# Reading a minibinder interface on a Natrinema DUF7344 protein

The target, a DUF7344 domain-containing protein from Natrinema: MTHQDGASSEAQPVIDRSLAALSDPYRRSVCRYAMRTQTTRLDHAEIADYIVDRASPADDLDRRTVATELRHLHLPKLEDAGLLEYERDSGVVHADRERIADRLERLRATIAELQDVSIDR

The starting binder, 83 residues long: MLNDNEKADSLFDIIDIGFDVLIQSYKFYEKNPDDKEAKELYLYVKDLFARFLEKYFKGELDEKELKEAIKAFKEKKKKLKKQ

The predicted pose of the binder on its target:
Amino acid sequence: MTHQDGASSEAQPVIDRSLAALSDPYRRSVCRYAMRTQTTRLDHAEIADYIVDRASPADDLDRRTVATELRHLHLPKLEDAGLLEYERDSGVVHADRERIADRLERLRATIAELQDVSIDR
Amino acid sequence: MLNDNEKADSLFDIIDIGFDVLIQSYKFYEKNPDDKEAKELYLYVKDLFARFLEKYFKGELDEKELKEAIKAFKEKKKKLKKQ
Repeated sequence: MTHQDGASSEAQPVIDRSLAALSDPYRRSVCRYAMRTQTTRLDHAEIADYIVDRASPADDLDRRTVATELRHLHLPKLEDAGLLEYERDSGVVHADRERIADRLERLRATIAELQDVSIDR
Repeated sequence: MLNDNEKADSLFDIIDIGFDVLIQSYKFYEKNPDDKEAKELYLYVKDLFARFLEKYFKGELDEKELKEAIKAFKEKKKKLKKQ
């Protein structure tokens, strides 16, 4: 979903980085966790625990796989979108509730613009 | 009275299903560009999602409206799964 390179720019709406980052349910769970906690300094392992603990038993999630994807895919993508800061070497995540809320509020406008950016090529 | 955790959970409950249905409706419309129903469904989901986010951040979203929105999204998701 988030493969916008501009090669077919007329056919692709302008996609906000936050919209692309939040299209994945695990990345949304990271942001949900960050907004639920009282601290702005989080550890990637506690985020992985949160994701696994919220999962349905039918999902059969492997904690090691989730932790690996967080470190190498999801946290970097969230940082690139400006939703958090991620110190890869330490596994520390810096997340600010107010910043996340601000990005989510802007998401409303981005979604509305998808409607206005004609998809009727 | 909802505390901060309950407010975050309410927001992300809508965001989770809103994204799920938005992406599915877009993919269906993309595959069926001449289908008026597919276009109308996609535009409806976009509008619904944007309006609920607006109400949430204005503090105007009550518990009944939240439940109705989630139900509406689930019904649209169910329709899309049959495609």

The site is helical, with hydrophobic residues (L19, L22, M35, L104, L107, I111) beside a run of arginines (R28, R32, R36). Binder helix 1 brings F12 and F19 to the hydrophobic surface and D9, D13 and D16 to the arginines, while helix 2 lies along the target from A101 to L114.

All structures and changes in binding here are computational predictions, unconfirmed by measurement. Each variant is compared with the parent, the best design up to that point. Swaps are always in the binder, and the residues they contact belong to the target.

## D4E and A8I

In helix 1, D4 packs and forms a salt bridge with target R97, and A8 touches M35. The swaps are predicted to strengthen binding, so this becomes the parent. E4 keeps the salt bridge, and I8 reaches both M35 and R36. The larger hydrophobic side chain plausibly buries more surface, though neither swap is tested alone.

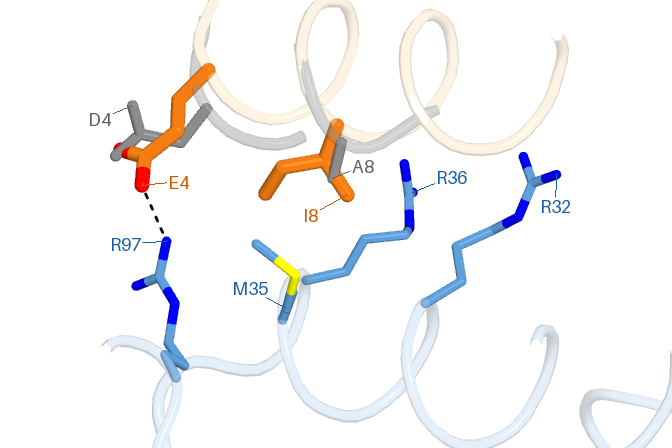
A8I and D4E near R32, M35, R36 and R97, with old side chains gray, new ones orange and target residues blue. Here and below, any dashes link polar atoms that lie close in one sampled model; a bond that most other predictions lack is treated as absent in the text.

## Y26R and F57A

Y26 in helix 1 has no lasting contact, while F57 in helix 2 rests on target L104 and E105. Predicted affinity increases, and both swaps carry forward. R26 hydrogen-bonds to the Q115 backbone, and A57 touches only E105, which binder Y56 now also meets. The new hydrogen bond may outweigh the lost ring.

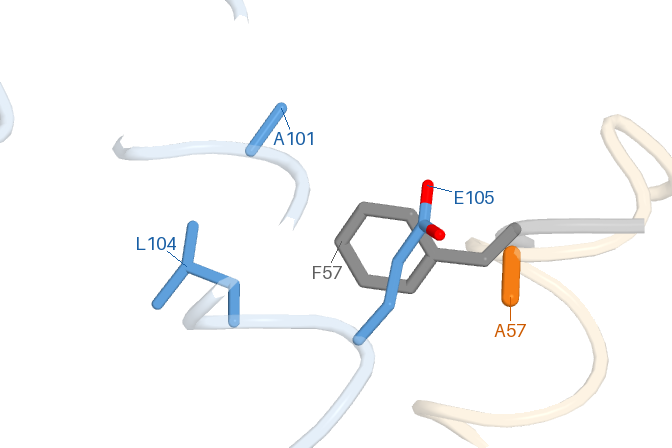
F57A beside target A101, L104 and E105.

## D16W and K46L

D16 pairs with target R28 and R32. K46, in helix 2, lies against I111 and hydrogen-bonds to the L114 backbone. This pair is predicted to be very harmful, and the parent stays. No reliable pose emerges, perhaps because neither replacement can supply those polar interactions.

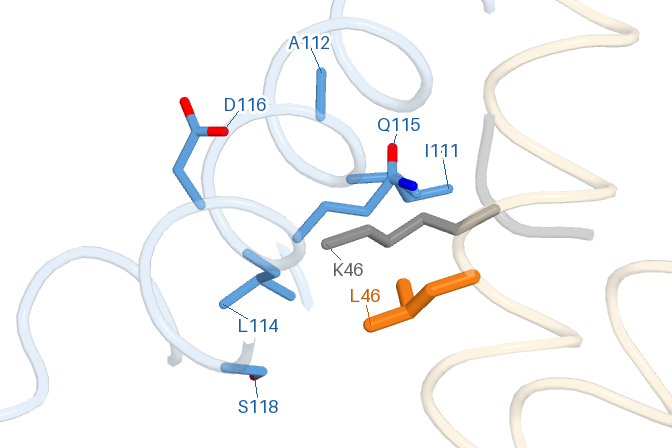
K46L near target I111, L114 and Q115.

## N5D, F19I and F49L

N5 touches target R36, F19 sits among L19, L22, S23, R28 and L107, and F49 in helix 2 meets I111. The variant is expected to hurt and is dropped. D5 gains a salt bridge to R36 and L49 still meets I111, but I19 retains only L22. Isoleucine probably cannot span the space the ring fills.

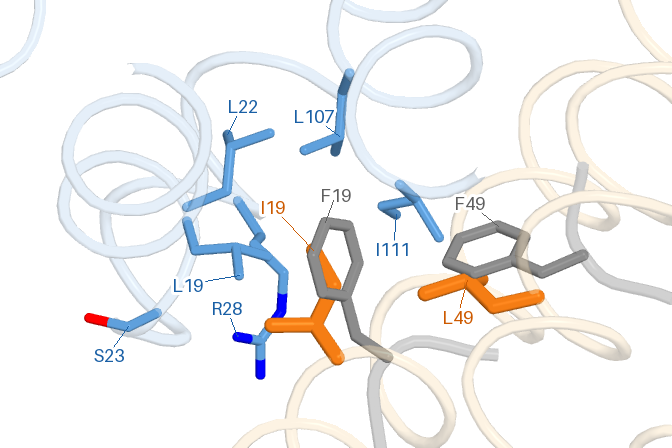
F19I and F49L with target L19, L22, S23, R28, L107 and I111.

## I8R and D9P

I8 covers target M35 and R36, and D9 forms salt bridges with R32 and R36. Predicted affinity decreases sharply, leaving the parent in place. The complex cannot be modelled with confidence. Arginine adds positive charge near target arginines, while proline removes an acid and tends to disrupt helices, so either could be responsible.

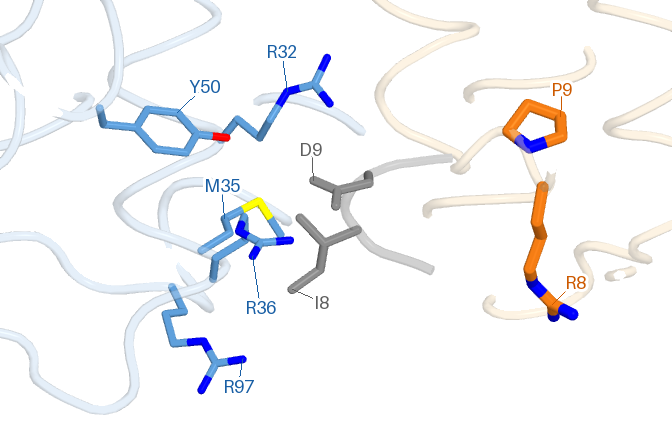
D9P and I8R laid onto the parent's pose, near target R32, M35, R36 and R97.

## F19I, D35S and Y56N

F19 fills its pocket by target L22, loop residue D35 has no regular partner, and Y56 touches E105. These swaps are predicted to destabilize the complex and are not kept. The pose shifts, I19 loses S23 and L107, and neither S35 nor N56 holds a contact. Reduced packing at 19 is again a likely contributor.

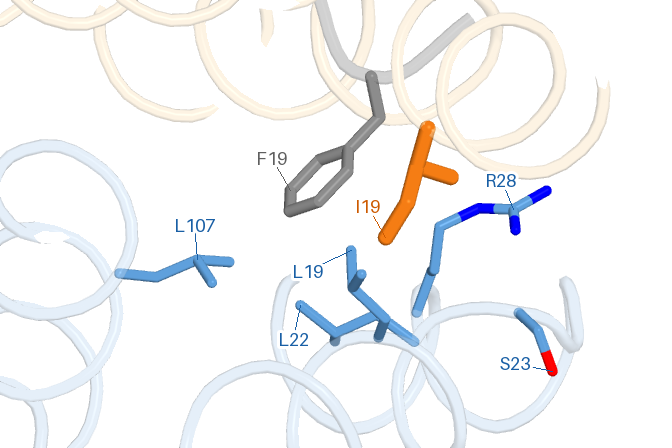
F19I among target L19, L22, S23, R28 and L107.

## D9Y and E54Q

D9 bridges target R32 and R36, and E54 in helix 2 lies against R108. Together the swaps are predicted to weaken binding greatly, so the parent stands. There is no dependable pose to inspect, but both remove negative charge facing arginines, which may explain the loss.

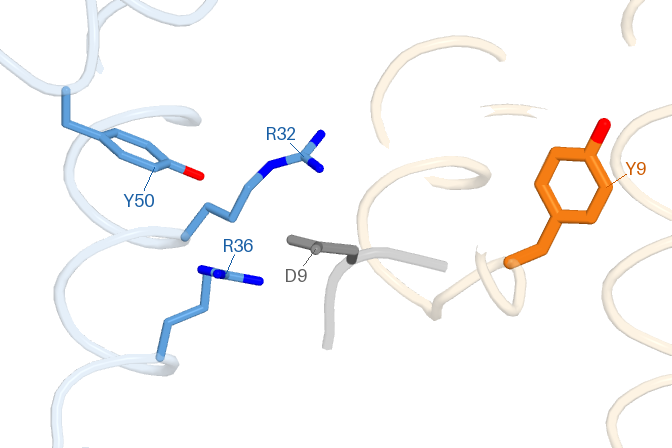
D9Y laid onto the parent's pose, near target R32, R36 and Y50.

## N5Y, Y42I and Y56K

N5 meets target R36, Y42 in helix 2 grazes L114 and Q115, and Y56 meets E105. This combination is expected to hurt badly and is discarded. In a shifted pose, Y5 adds a hydrogen bond to Q38, I42 reaches I119, and K56 finds no stable partner. Binder F12 loses M35 and F19 loses L19, so the peripheral gains may come at the center's expense.

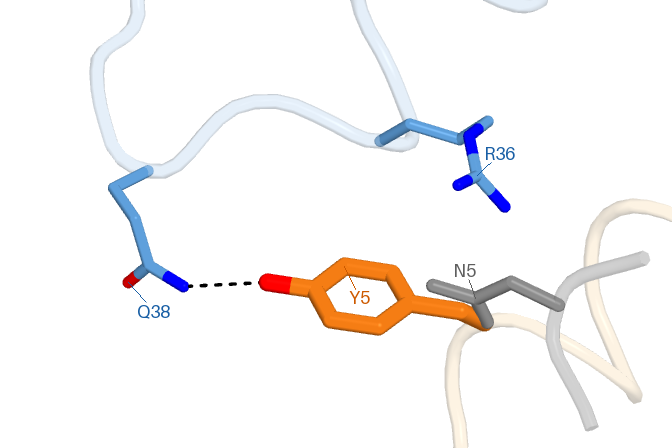
N5Y by target R36 and Q38, with the old binder laid onto the new pose.

## I23R and F49M

I23 in helix 1 only brushes target S23, and F49 rests on I111. Predicted affinity decreases, and neither swap is retained. R23 makes no lasting contact, and M49 hardly reaches I111. A flexible methionine may cover that patch less well than a ring.

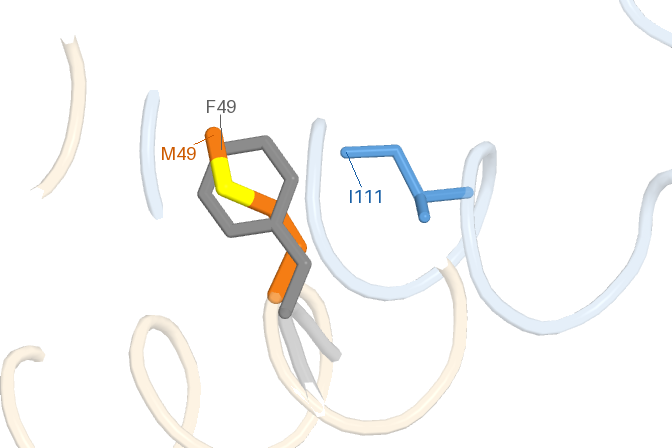
F49M beside target I111.

## F19W and Y29K

F19 occupies the pocket between target L19 and R28, and Y29 in helix 1 touches V117. The pair is predicted to destabilize the complex severely, so the parent remains. W19 keeps the pocket contacts except R28, while K29 loses V117. Tryptophan may fit awkwardly, but the change at 29 could matter as much.

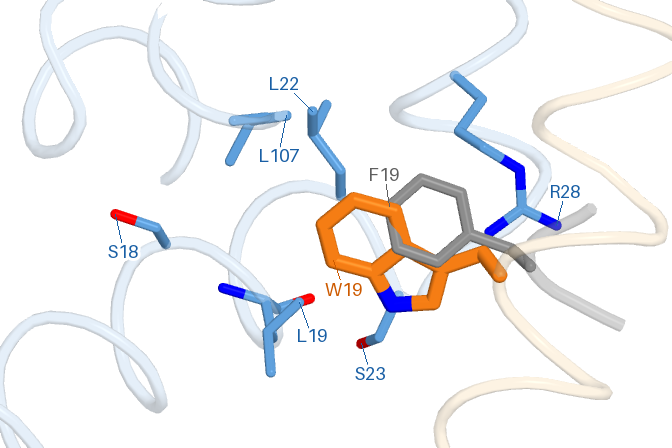
F19W with target L19, L22, S23, R28 and L107.

## F12L and E54Q

F12 nestles among target R28, C31, R32, M35 and L104, and E54 touches R108. The variant is predicted to be strongly harmful and is set aside. No credible pose is found. Leucine probably underfills this central pocket, although E54Q may share the blame.

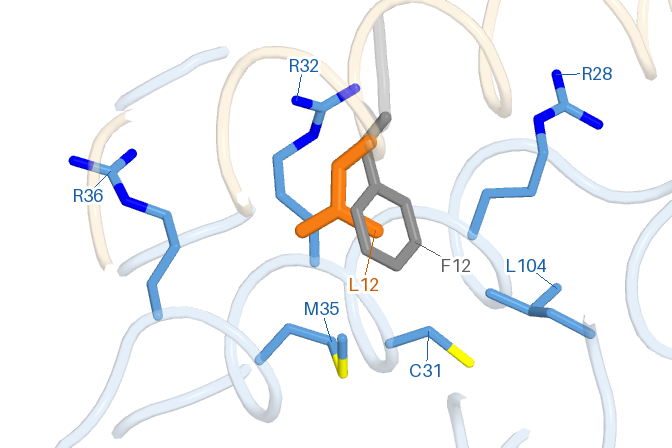
F12L among target R28, C31, R32, M35 and L104.

## Y29K and E54T

Y29 contacts target V117, and E54 contacts R108. Predicted affinity decreases steeply, with no change of parent. K29 again leaves V117, and T54 scarcely reaches R108. Losing hydrophobic cover and a favorable charge could both count, though such modest contact changes don't fully explain the size of the drop.

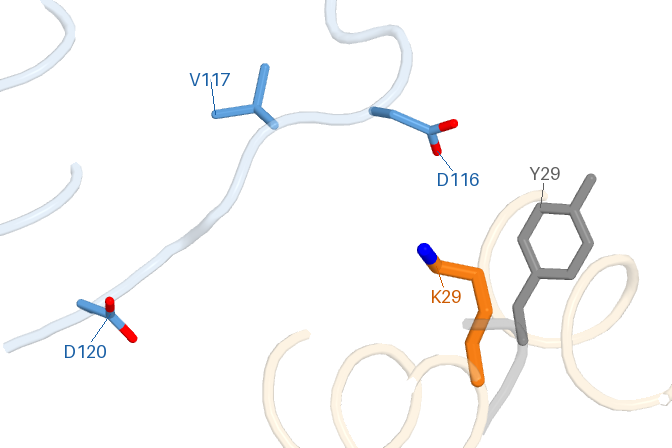
Y29K near target D116, V117 and D120.

## I8F and F12L

I8 and F12, a helical turn apart, both touch target M35, with F12 extending to C31 and L104. The swaps are predicted to weaken binding drastically and are rejected. Again no trustworthy pose appears. F12L now does poorly with a different partner, which suggests that position 12 needs bulk and that a ring at 8 cannot substitute.

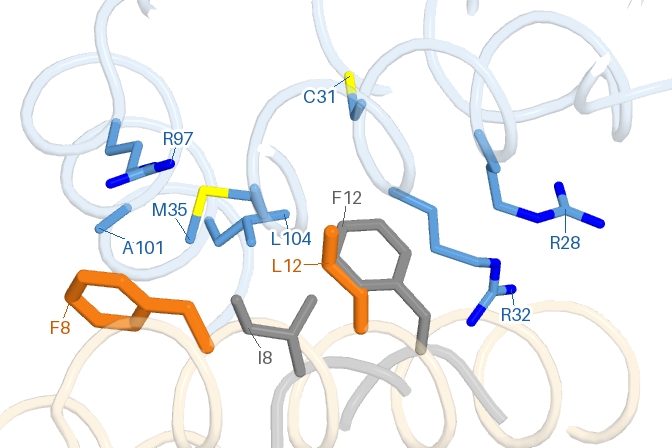
F12L and I8F near target C31, R32, M35, R97 and L104.

## E4Q, F12W and A50V

E4 pairs with target R97, F12 fills the central pocket, and A50 in helix 2 skims R108, I111 and A112. This set is predicted to be helpful and becomes the parent. W12 keeps the old ring's contacts and adds L22 and I100, while V50 settles against the residues alanine only skimmed. Q4 gives up the salt bridge, and binder E54 comes off R108. Fuller hydrophobic packing likely outweighs those losses, though no swap is isolated.

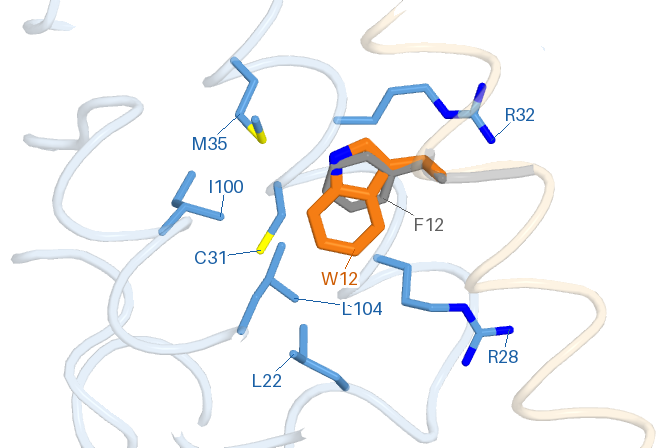
F12W among target L22, R28, C31, R32, M35, I100 and L104.

## F19I and A57Y

F19 still holds its pocket, and A57 is in faint contact with target E105. The changes are expected to hurt, so the parent is kept. Y57 packs against E105, but I19 loses S23 and L107, and binder W12 loses I100. Isoleucine again looks too small for position 19.

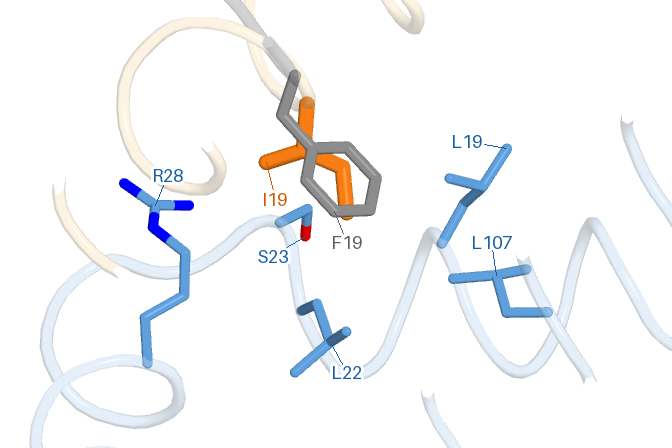
F19I against target L19, L22, S23, R28 and L107.

## L22V, L43F and L53I

Binder L22 in helix 1 touches target I111. In helix 2, L43 has no regular partner and L53 meets L107 and R108. The variant is predicted to weaken binding and is not adopted. F43 reaches D116, but V22 loses I111, and both I53 and binder F19 lose L107. The beta-branched replacements seem to loosen the hydrophobic packing.

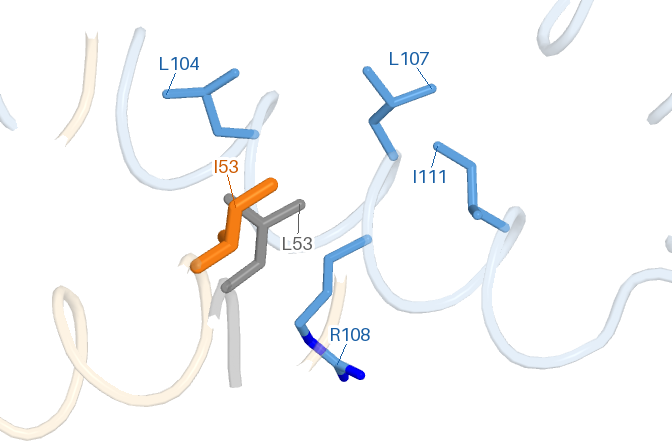
L53I near target L104, L107, R108 and I111.

## L11Y and L43F

L11 in helix 1 rests on target M35, while L43 holds no contact. The pair is predicted to be very harmful, and the parent stays. Y11 leaves M35 and only grazes L104, and F43 again meets D116. Binder W12 loses target L22 and F19 loses S23, suggesting that the added bulk unsettles both aromatic anchors.

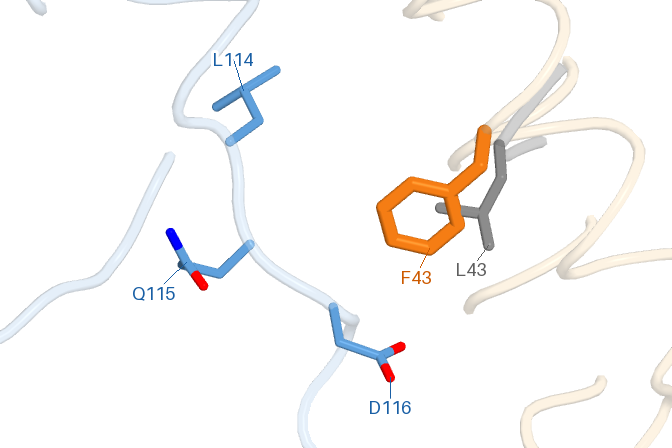
L43F beside target L114, Q115 and D116.

## What this target wants from a binder

The best design comes from the E4Q, F12W and A50V variant: MLNQNEKIDSLWDIIDIGFDVLIQSRKFYEKNPDDKEAKELYLYVKDLFVRFLEKYAKGELDEKELKEAIKAFKEKKKKLKKQ

It differs from the start by D4Q, A8I, F12W, Y26R, A50V and F57A. Its predicted affinity is much higher, and its interface is modelled with confidence.

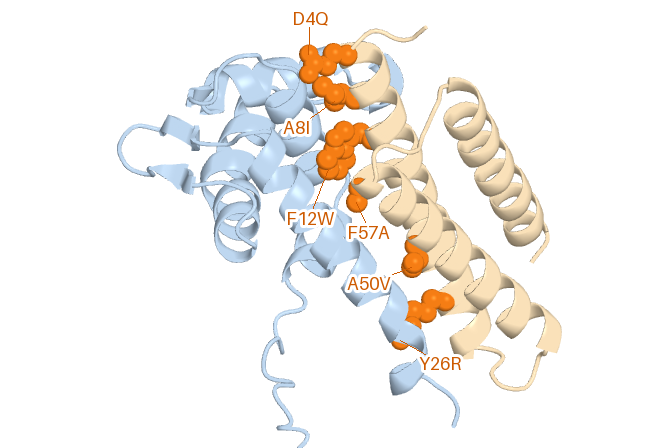
The final complex, with the target pale blue, the binder pale orange and side chains that differ from the start as orange spheres.

The predictions favor aromatic anchors on binder helix 1: tryptophan at 12, reaching target L22, I100 and L104, and phenylalanine at 19, spanning L19 to L107. Beside them, they favor keeping D9, D13 and D16 opposite target R28, R32 and R36. Hydrophobic side chains complete the interface, with binder I8 and L11 on M35, and binder L22, F49, V50 and L53 along the target's L107 to A112 stretch. The acid at 4 and the ring at 57 appear dispensable.

Since swaps always come in groups, the warnings are inferences. The predictions argue against shrinking either anchor, removing the acids at 9, 16 or 54, putting lysine at 29, or gaining edge contacts at the cost of central packing.